Designing a minibinder against an Arthrobacter metalloprotease

The binder covered a surface of an Arthrobacter metalloprotease where a helix rich in acidic residues lay beside several strands and a tyrosine-bearing loop. Nonpolar side chains were scattered among the negative charges.

Target sequence: MRIEISRSGGFAGMTRTWSLEVSPAEAEERWLPLADRAAEAPRGEEARLERDQRDRYVYHIVIGYQEVTLPESRLDEPWKELIERARRGSTG

Starting binder, 65 residues: NPLANRIRRLRRAIRQIRRMVRYARYIARLARNGQLTRREIRRAVRRLVRFARRIIRRIIRIFFP

Predicted complex (target, then binder):
Amino acid sequence: MRIEISRSGGFAGMTRTWSLEVSPAEAEERWLPLADRAAEAPRGEEARLERDQRDRYVYHIVIGYQEVTLPESRLDEPWKELIERARRGSTG
Amino acid sequence: NPLANRIRRLRRAIRQIRRMVRYARYIARLARNGQLTRREIRRAVRRLVRFARRIIRRIIRIFFP
Repeated sequence: MRIEISRSGGFAGMTRTWSLEVSPAEAEERWLPLADRAAEAPRGEEARLERDQRDRYVYHIVIGYQEVTLPESRLDEPWKELIERARRGSTG
Repeated sequence: NPLANRIRRLRRAIRQIRRMVRYARYIARLARNGQLTRREIRRAVRRLVRFARRIIRRIIRIFFP
């Protein structure tokens, strides 16, 4: 299963994308439950446009049927691990 | 603008339905190829049903707050 991650924001508004492949079992056991919980949280964060957060990155992560939007300040260890795996795969 | 907000929420719900259909097709493909156990298929279907119910509720709340 392909997981797609895009990072946007910062002052220049640049967007970068990464992707990684995970097995159906790993997605079902780890990433889809995590994404479901993140998608059920109140979405005030995706609409919040504070001055300090205009210059921060926002991550958009697509996992199967689910999509999650997380500001950089809200990245927990599971999400940081996923992003790092995707970045390592891109560099090769 | 309340109308623009309602349209935005509906567009998001439609996008989520498209992703759900794509994922269901992916699971069906793996099942046809023998790449999933019966337990894995059952779990994926249960997850899809739960997600579909959530999307339906969101759509209803857009029109009936």

The binder's first helix lay across target M1, P24 and the stretch from V62 to E67. Its second helix followed the target helix from E28 to E40, and both reached target Y65. Each variant was built on the best design so far, the incumbent, and compared with it. All structures and changes in binding were computed, and none was checked by measurement.

1. M20->L + R54->K, applied to the starting design, yielded a binder predicted to be tighter. Binder M20 had only grazed target Y65, whereas leucine settled against it. Binder K54 kept the arginine's salt bridge to target E40 with less packing, and binder F51 gained contact with target Q66. A better nonpolar fit around the tyrosine was a plausible cause, but neither substitution was tested alone. Both were carried forward.

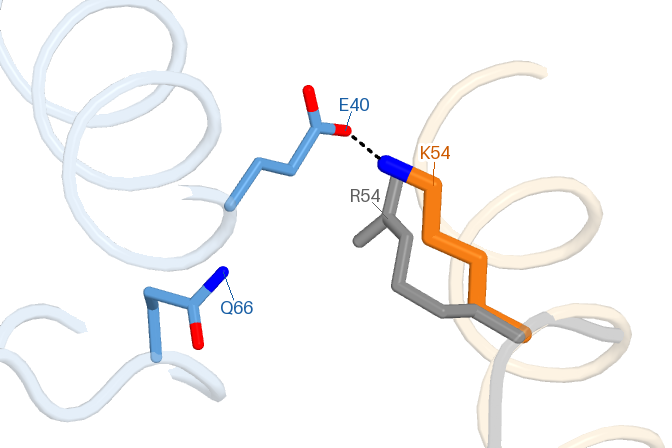
R54->K beside target E40 and Q66, with the old side chain in gray, the new one in orange and target residues in blue. Throughout, dashed lines are the polar contacts of just the one model drawn; the description keeps to bonds found in a majority of the models.

2. Predicted binding after E40->L was far weaker. Binder E40 had merely brushed target A25, yet the variant could not be placed reliably on the target. So faint a contact did not explain so large a loss, and the incumbent stayed.

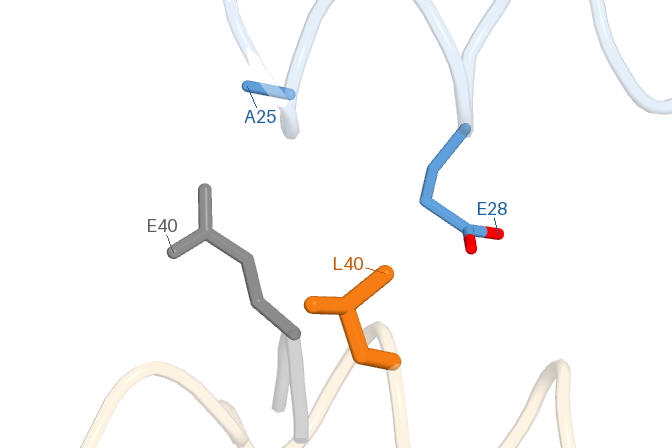
Binder E40->L near target A25 and E28.

3. The binder with Q35->E was expected to bind about as avidly as the incumbent. Neither side chain at this loop position made lasting contact with the target, so the added charge apparently had little to act on. It was not kept.

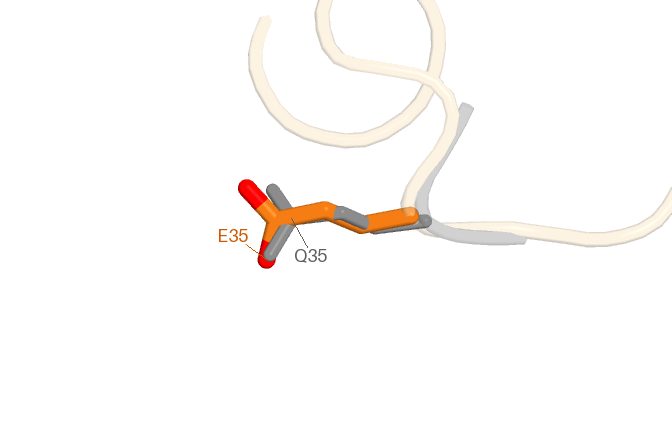
Q35->E, with no target residue near enough to be drawn.

4. With F51->H, binding was expected to stay roughly level. On the second helix, phenylalanine had rested against target Y65 and Q66, while the smaller, more polar histidine reached only Y65. The Q66 contact therefore looked dispensable. The incumbent kept F51.

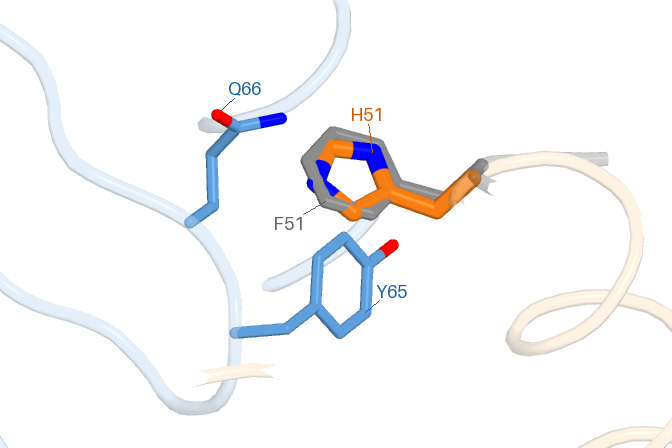
F51->H beside target Y65 and Q66.

5. Next came R12->E, which left predicted binding essentially unaffected. Binder R12, on the first helix, had sat near the like charge of target R43. Glutamate removed that pairing but found no stable partner, suggesting that any repulsion had cost little. The substitution was set aside.

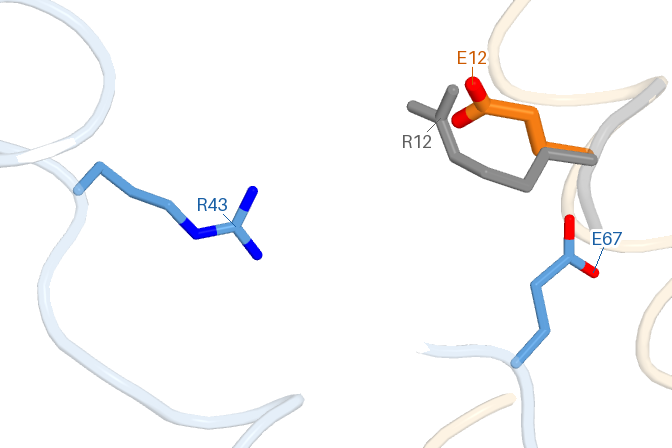
R12->E with target R43 and E67.

6. Y26->F + F51->R was a predicted loss for binding. On the first helix, binder Y26 had hydrogen-bonded to the backbone of target M1. Phenylalanine, which lacks the hydroxyl, lost that bond while touching target M1 and P24. Binder R51 retained target Y65 but not Q66, and binder R19 added packing against target E67. Either substitution could have been responsible, and neither was kept.

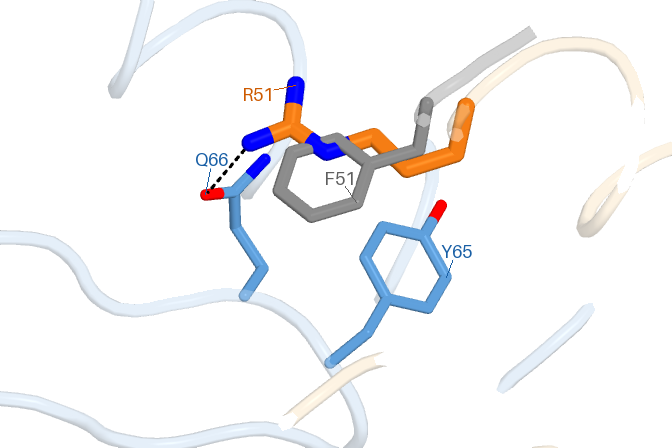
F51->R beside target Y65 and Q66.

7. R43->N + R47->Y yielded a far looser binder in the prediction. On the second helix, binder R43 had lain against target E28 and E29. Binder R47 had formed salt bridges with target E28 and D36, hydrogen-bonded to the E28 backbone and touched L32, P33 and Y65. The variant had no dependable bound arrangement. Removing positive charge opposite an acidic helix was a likely cause, though the substitutions' shares could not be separated. Both arginines stayed.

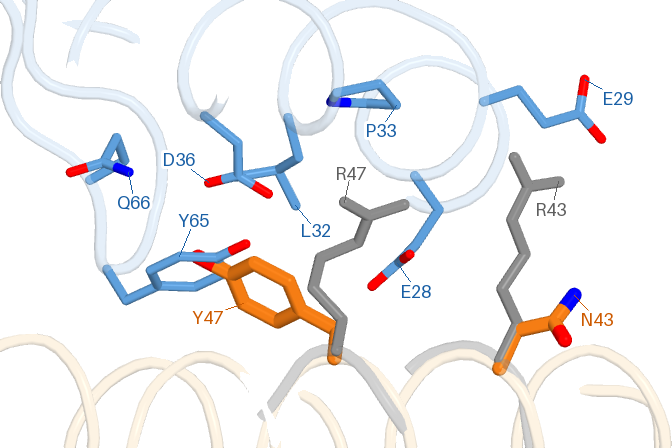
R43->N + R47->Y laid onto the earlier design's pose, with target E28, E29, L32, P33, D36, Y65 and Q66.

8. Binding after R19->L was predicted to be stronger. This first-helix arginine had rested on target V62 and Y65 and formed a salt bridge with E67. Leucine gave up the bridge and nestled against all of these residues. Elsewhere, binder R22 gained a salt bridge to target E4, binder L36 met target P24, and binder R47 gained a hydrogen bond to target Y65 while leaving P33. A compact nonpolar side chain seemed to suit the valine and tyrosine, although these other shifts may have contributed. This variant became the incumbent.

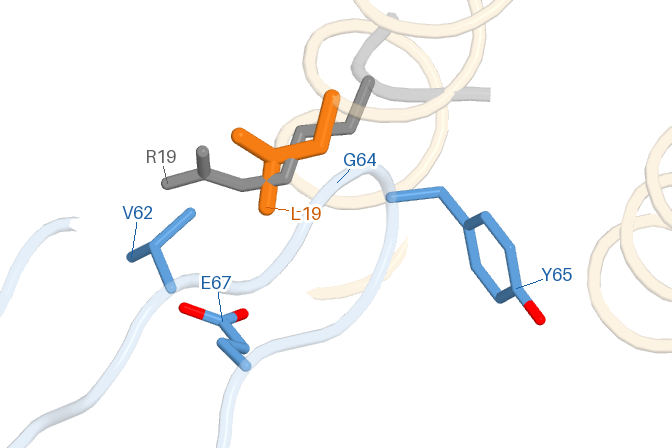
R19->L with target V62, G64, Y65 and E67.

9. The binder with Y26->F + Q35->E was expected to bind less avidly than the new incumbent. Binder F26 again touched target M1 and P24 without the backbone hydrogen bond, and binder E35 found no lasting partner. Because Q35->E alone had been neutral on the previous incumbent, the missing tyrosine hydroxyl was the likelier cause. The pair was dropped.

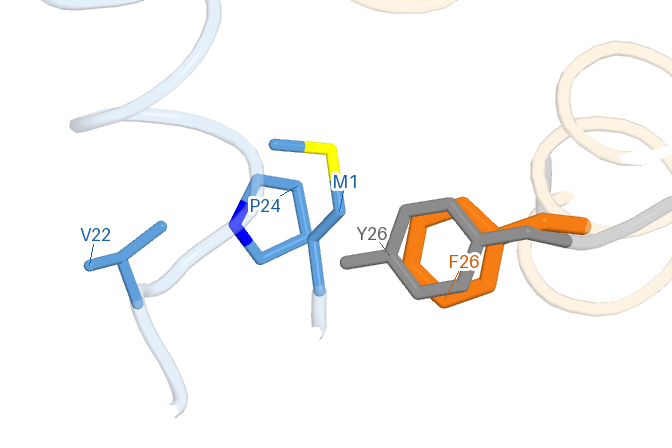
Y26->F with target M1, V22 and P24.

10. With L30->A, binding was expected to decrease. Alanine on the first helix still touched target P24, as leucine had, but other contacts shifted. Binder Y23 gained a hydrogen bond to target E28, while binder Y26 and A44 met target P24 and E28, respectively. Binder R22 lost its salt bridge to target E4, binder R43 its packing against target E28, and binder R47 its hydrogen bond to target Y65. The shorter side chain may have let the binder settle less favorably, and L30 stayed.

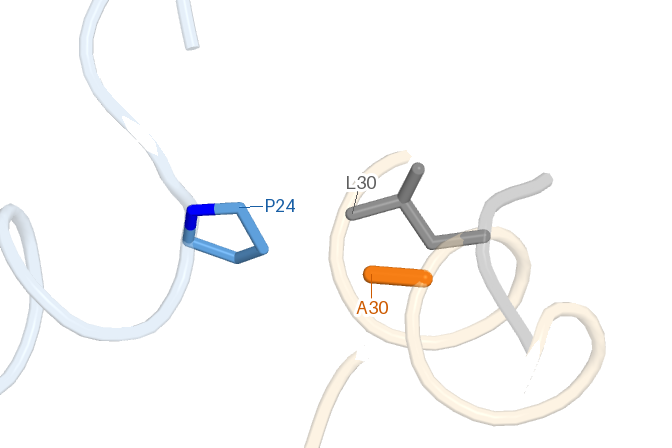
L30->A beside target P24.

11. Here F51->Q was examined, and computed binding was largely unaffected. Like histidine, glutamine kept contact with target Y65 and lost Q66, suggesting that this position did not need an aromatic ring. The incumbent was unchanged.

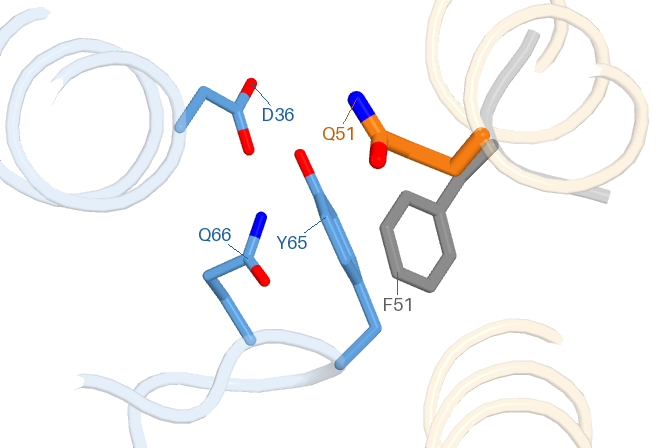
F51->Q with target D36, Y65 and Q66.

12. E40->Q was predicted to be about neutral for binding. On the binder's second helix, glutamine skimmed target A25 just as glutamate had. Set beside the leucine variant, this suggested that polarity mattered here more than charge, for reasons the contacts did not reveal. The binder kept E40.

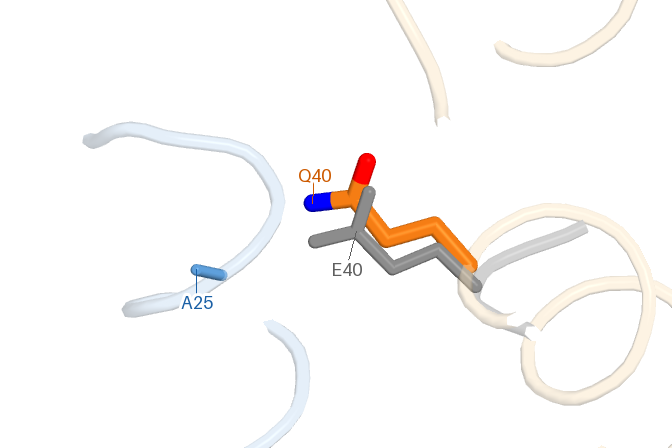
Binder E40->Q near target A25.

13. L30->F, applied to the incumbent, yielded a binder modelled as looser. Phenylalanine preserved the contact with target P24, which binder Y26 now touched as well. No lost contact explained the result, though the rigid ring may have fitted poorly against the proline. It was not adopted.

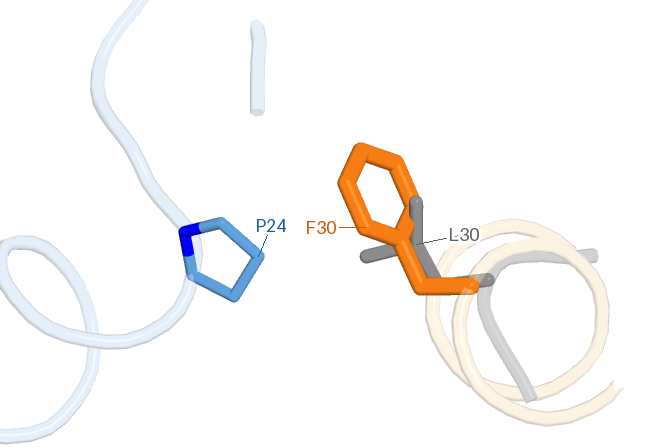
L30->F beside target P24.

14. Predicted binding after R50->N was about the same. Binder R50, on the second helix, had only marginal contact with target D36, and asparagine had none that persisted. This arginine appeared to contribute little despite the nearby acid. The incumbent stood.

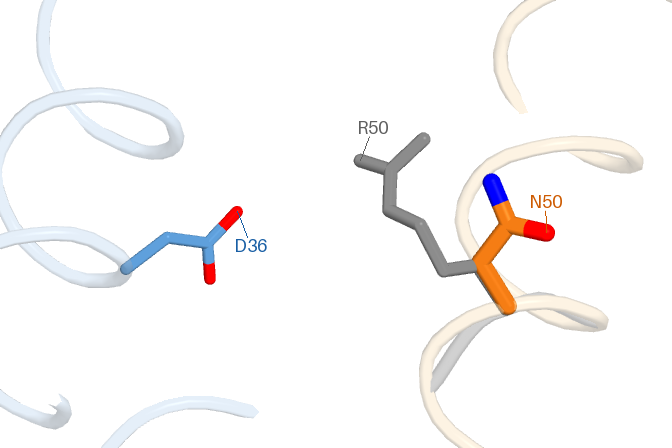
R50->N near target D36.

15. The binder with R47->I was expected to bind far less avidly than the incumbent. Binder R47 had formed salt bridges with target E28 and D36, hydrogen-bonded to Y65 and lain along E28, L32 and Y65. With isoleucine, no trustworthy placement emerged. A short, branched hydrocarbon presumably could replace neither the arginine's reach nor its charged, hydrogen-bonding tip. R47 was retained.

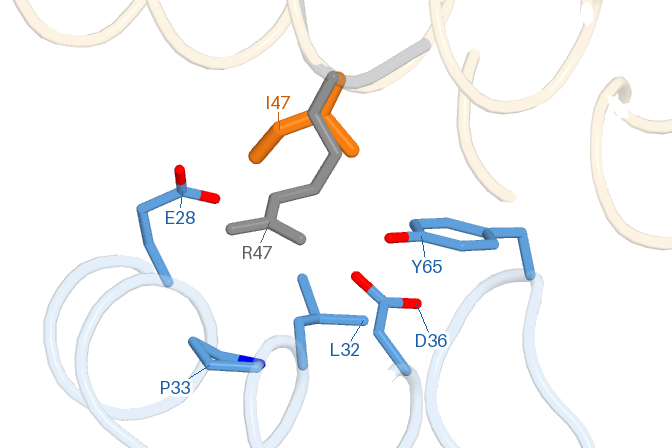
R47->I laid onto the earlier design's pose, with target E28, L32, P33, D36 and Y65.

16. With L30->K, binding was expected to stay about level with the incumbent. Lysine still leaned on target P24, probably using its methylene chain in place of leucine's hydrocarbon. Together with the alanine and phenylalanine variants, this pointed to size and shape mattering more than strict hydrophobicity. The substitution was not carried forward.

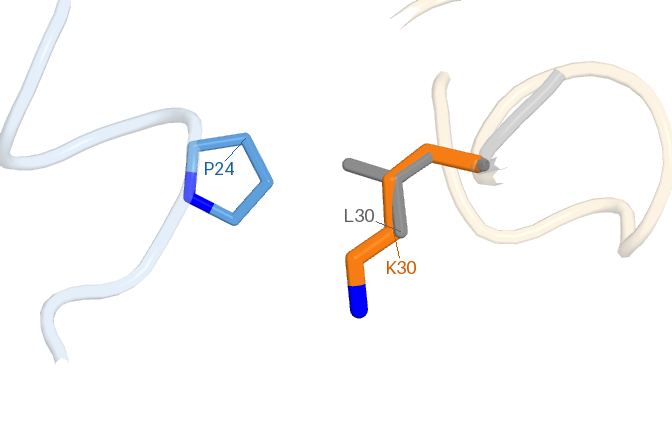
L30->K beside target P24.

The best design overall was variant 8, which carried R19->L + M20->L + R54->K. It was predicted to bind far better than the starting design, and its interface was modelled with confidence.

Final sequence: NPLANRIRRLRRAIRQIRLLVRYARYIARLARNGQLTRREIRRAVRRLVRFARKIIRRIIRIFFP

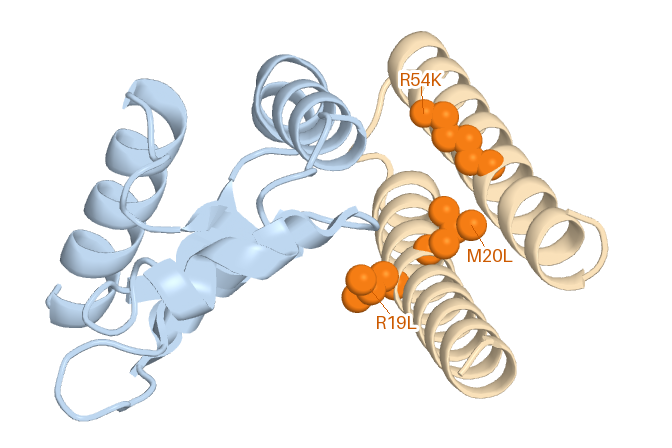
The whole final complex, with the target in pale blue, the binder in pale orange and the side chains that differ from the start as orange spheres.

Against this target, the predictions favored nonpolar cover around target V62 and Y65, flanked by positive charges facing the acids. Leucine at binder position 19 was preferred to arginine even at the price of a salt bridge. Binder L20 and Y23 added to the cover, although L20 was tested only alongside K54 and Y23 was never varied. Among the charges, the clearest need was for arginine at binder position 47, reaching target E28, D36 and Y65. Binder R15, R22, R43 and K54 supplied further salt bridges whose separate worth was not established.

At the edge of the site, the predictions favored tyrosine at binder position 26, apparently for its bond to the target M1 backbone, a medium-sized leucine or lysine at 30, and a polar glutamate or glutamine at 40. Binder positions 12, 35, 50 and 51 tolerated the single substitutions tried. The changes to avoid were replacing R47 with an uncharged residue such as isoleucine, removing the Y26 hydroxyl, putting alanine or phenylalanine at position 30, and putting leucine at position 40.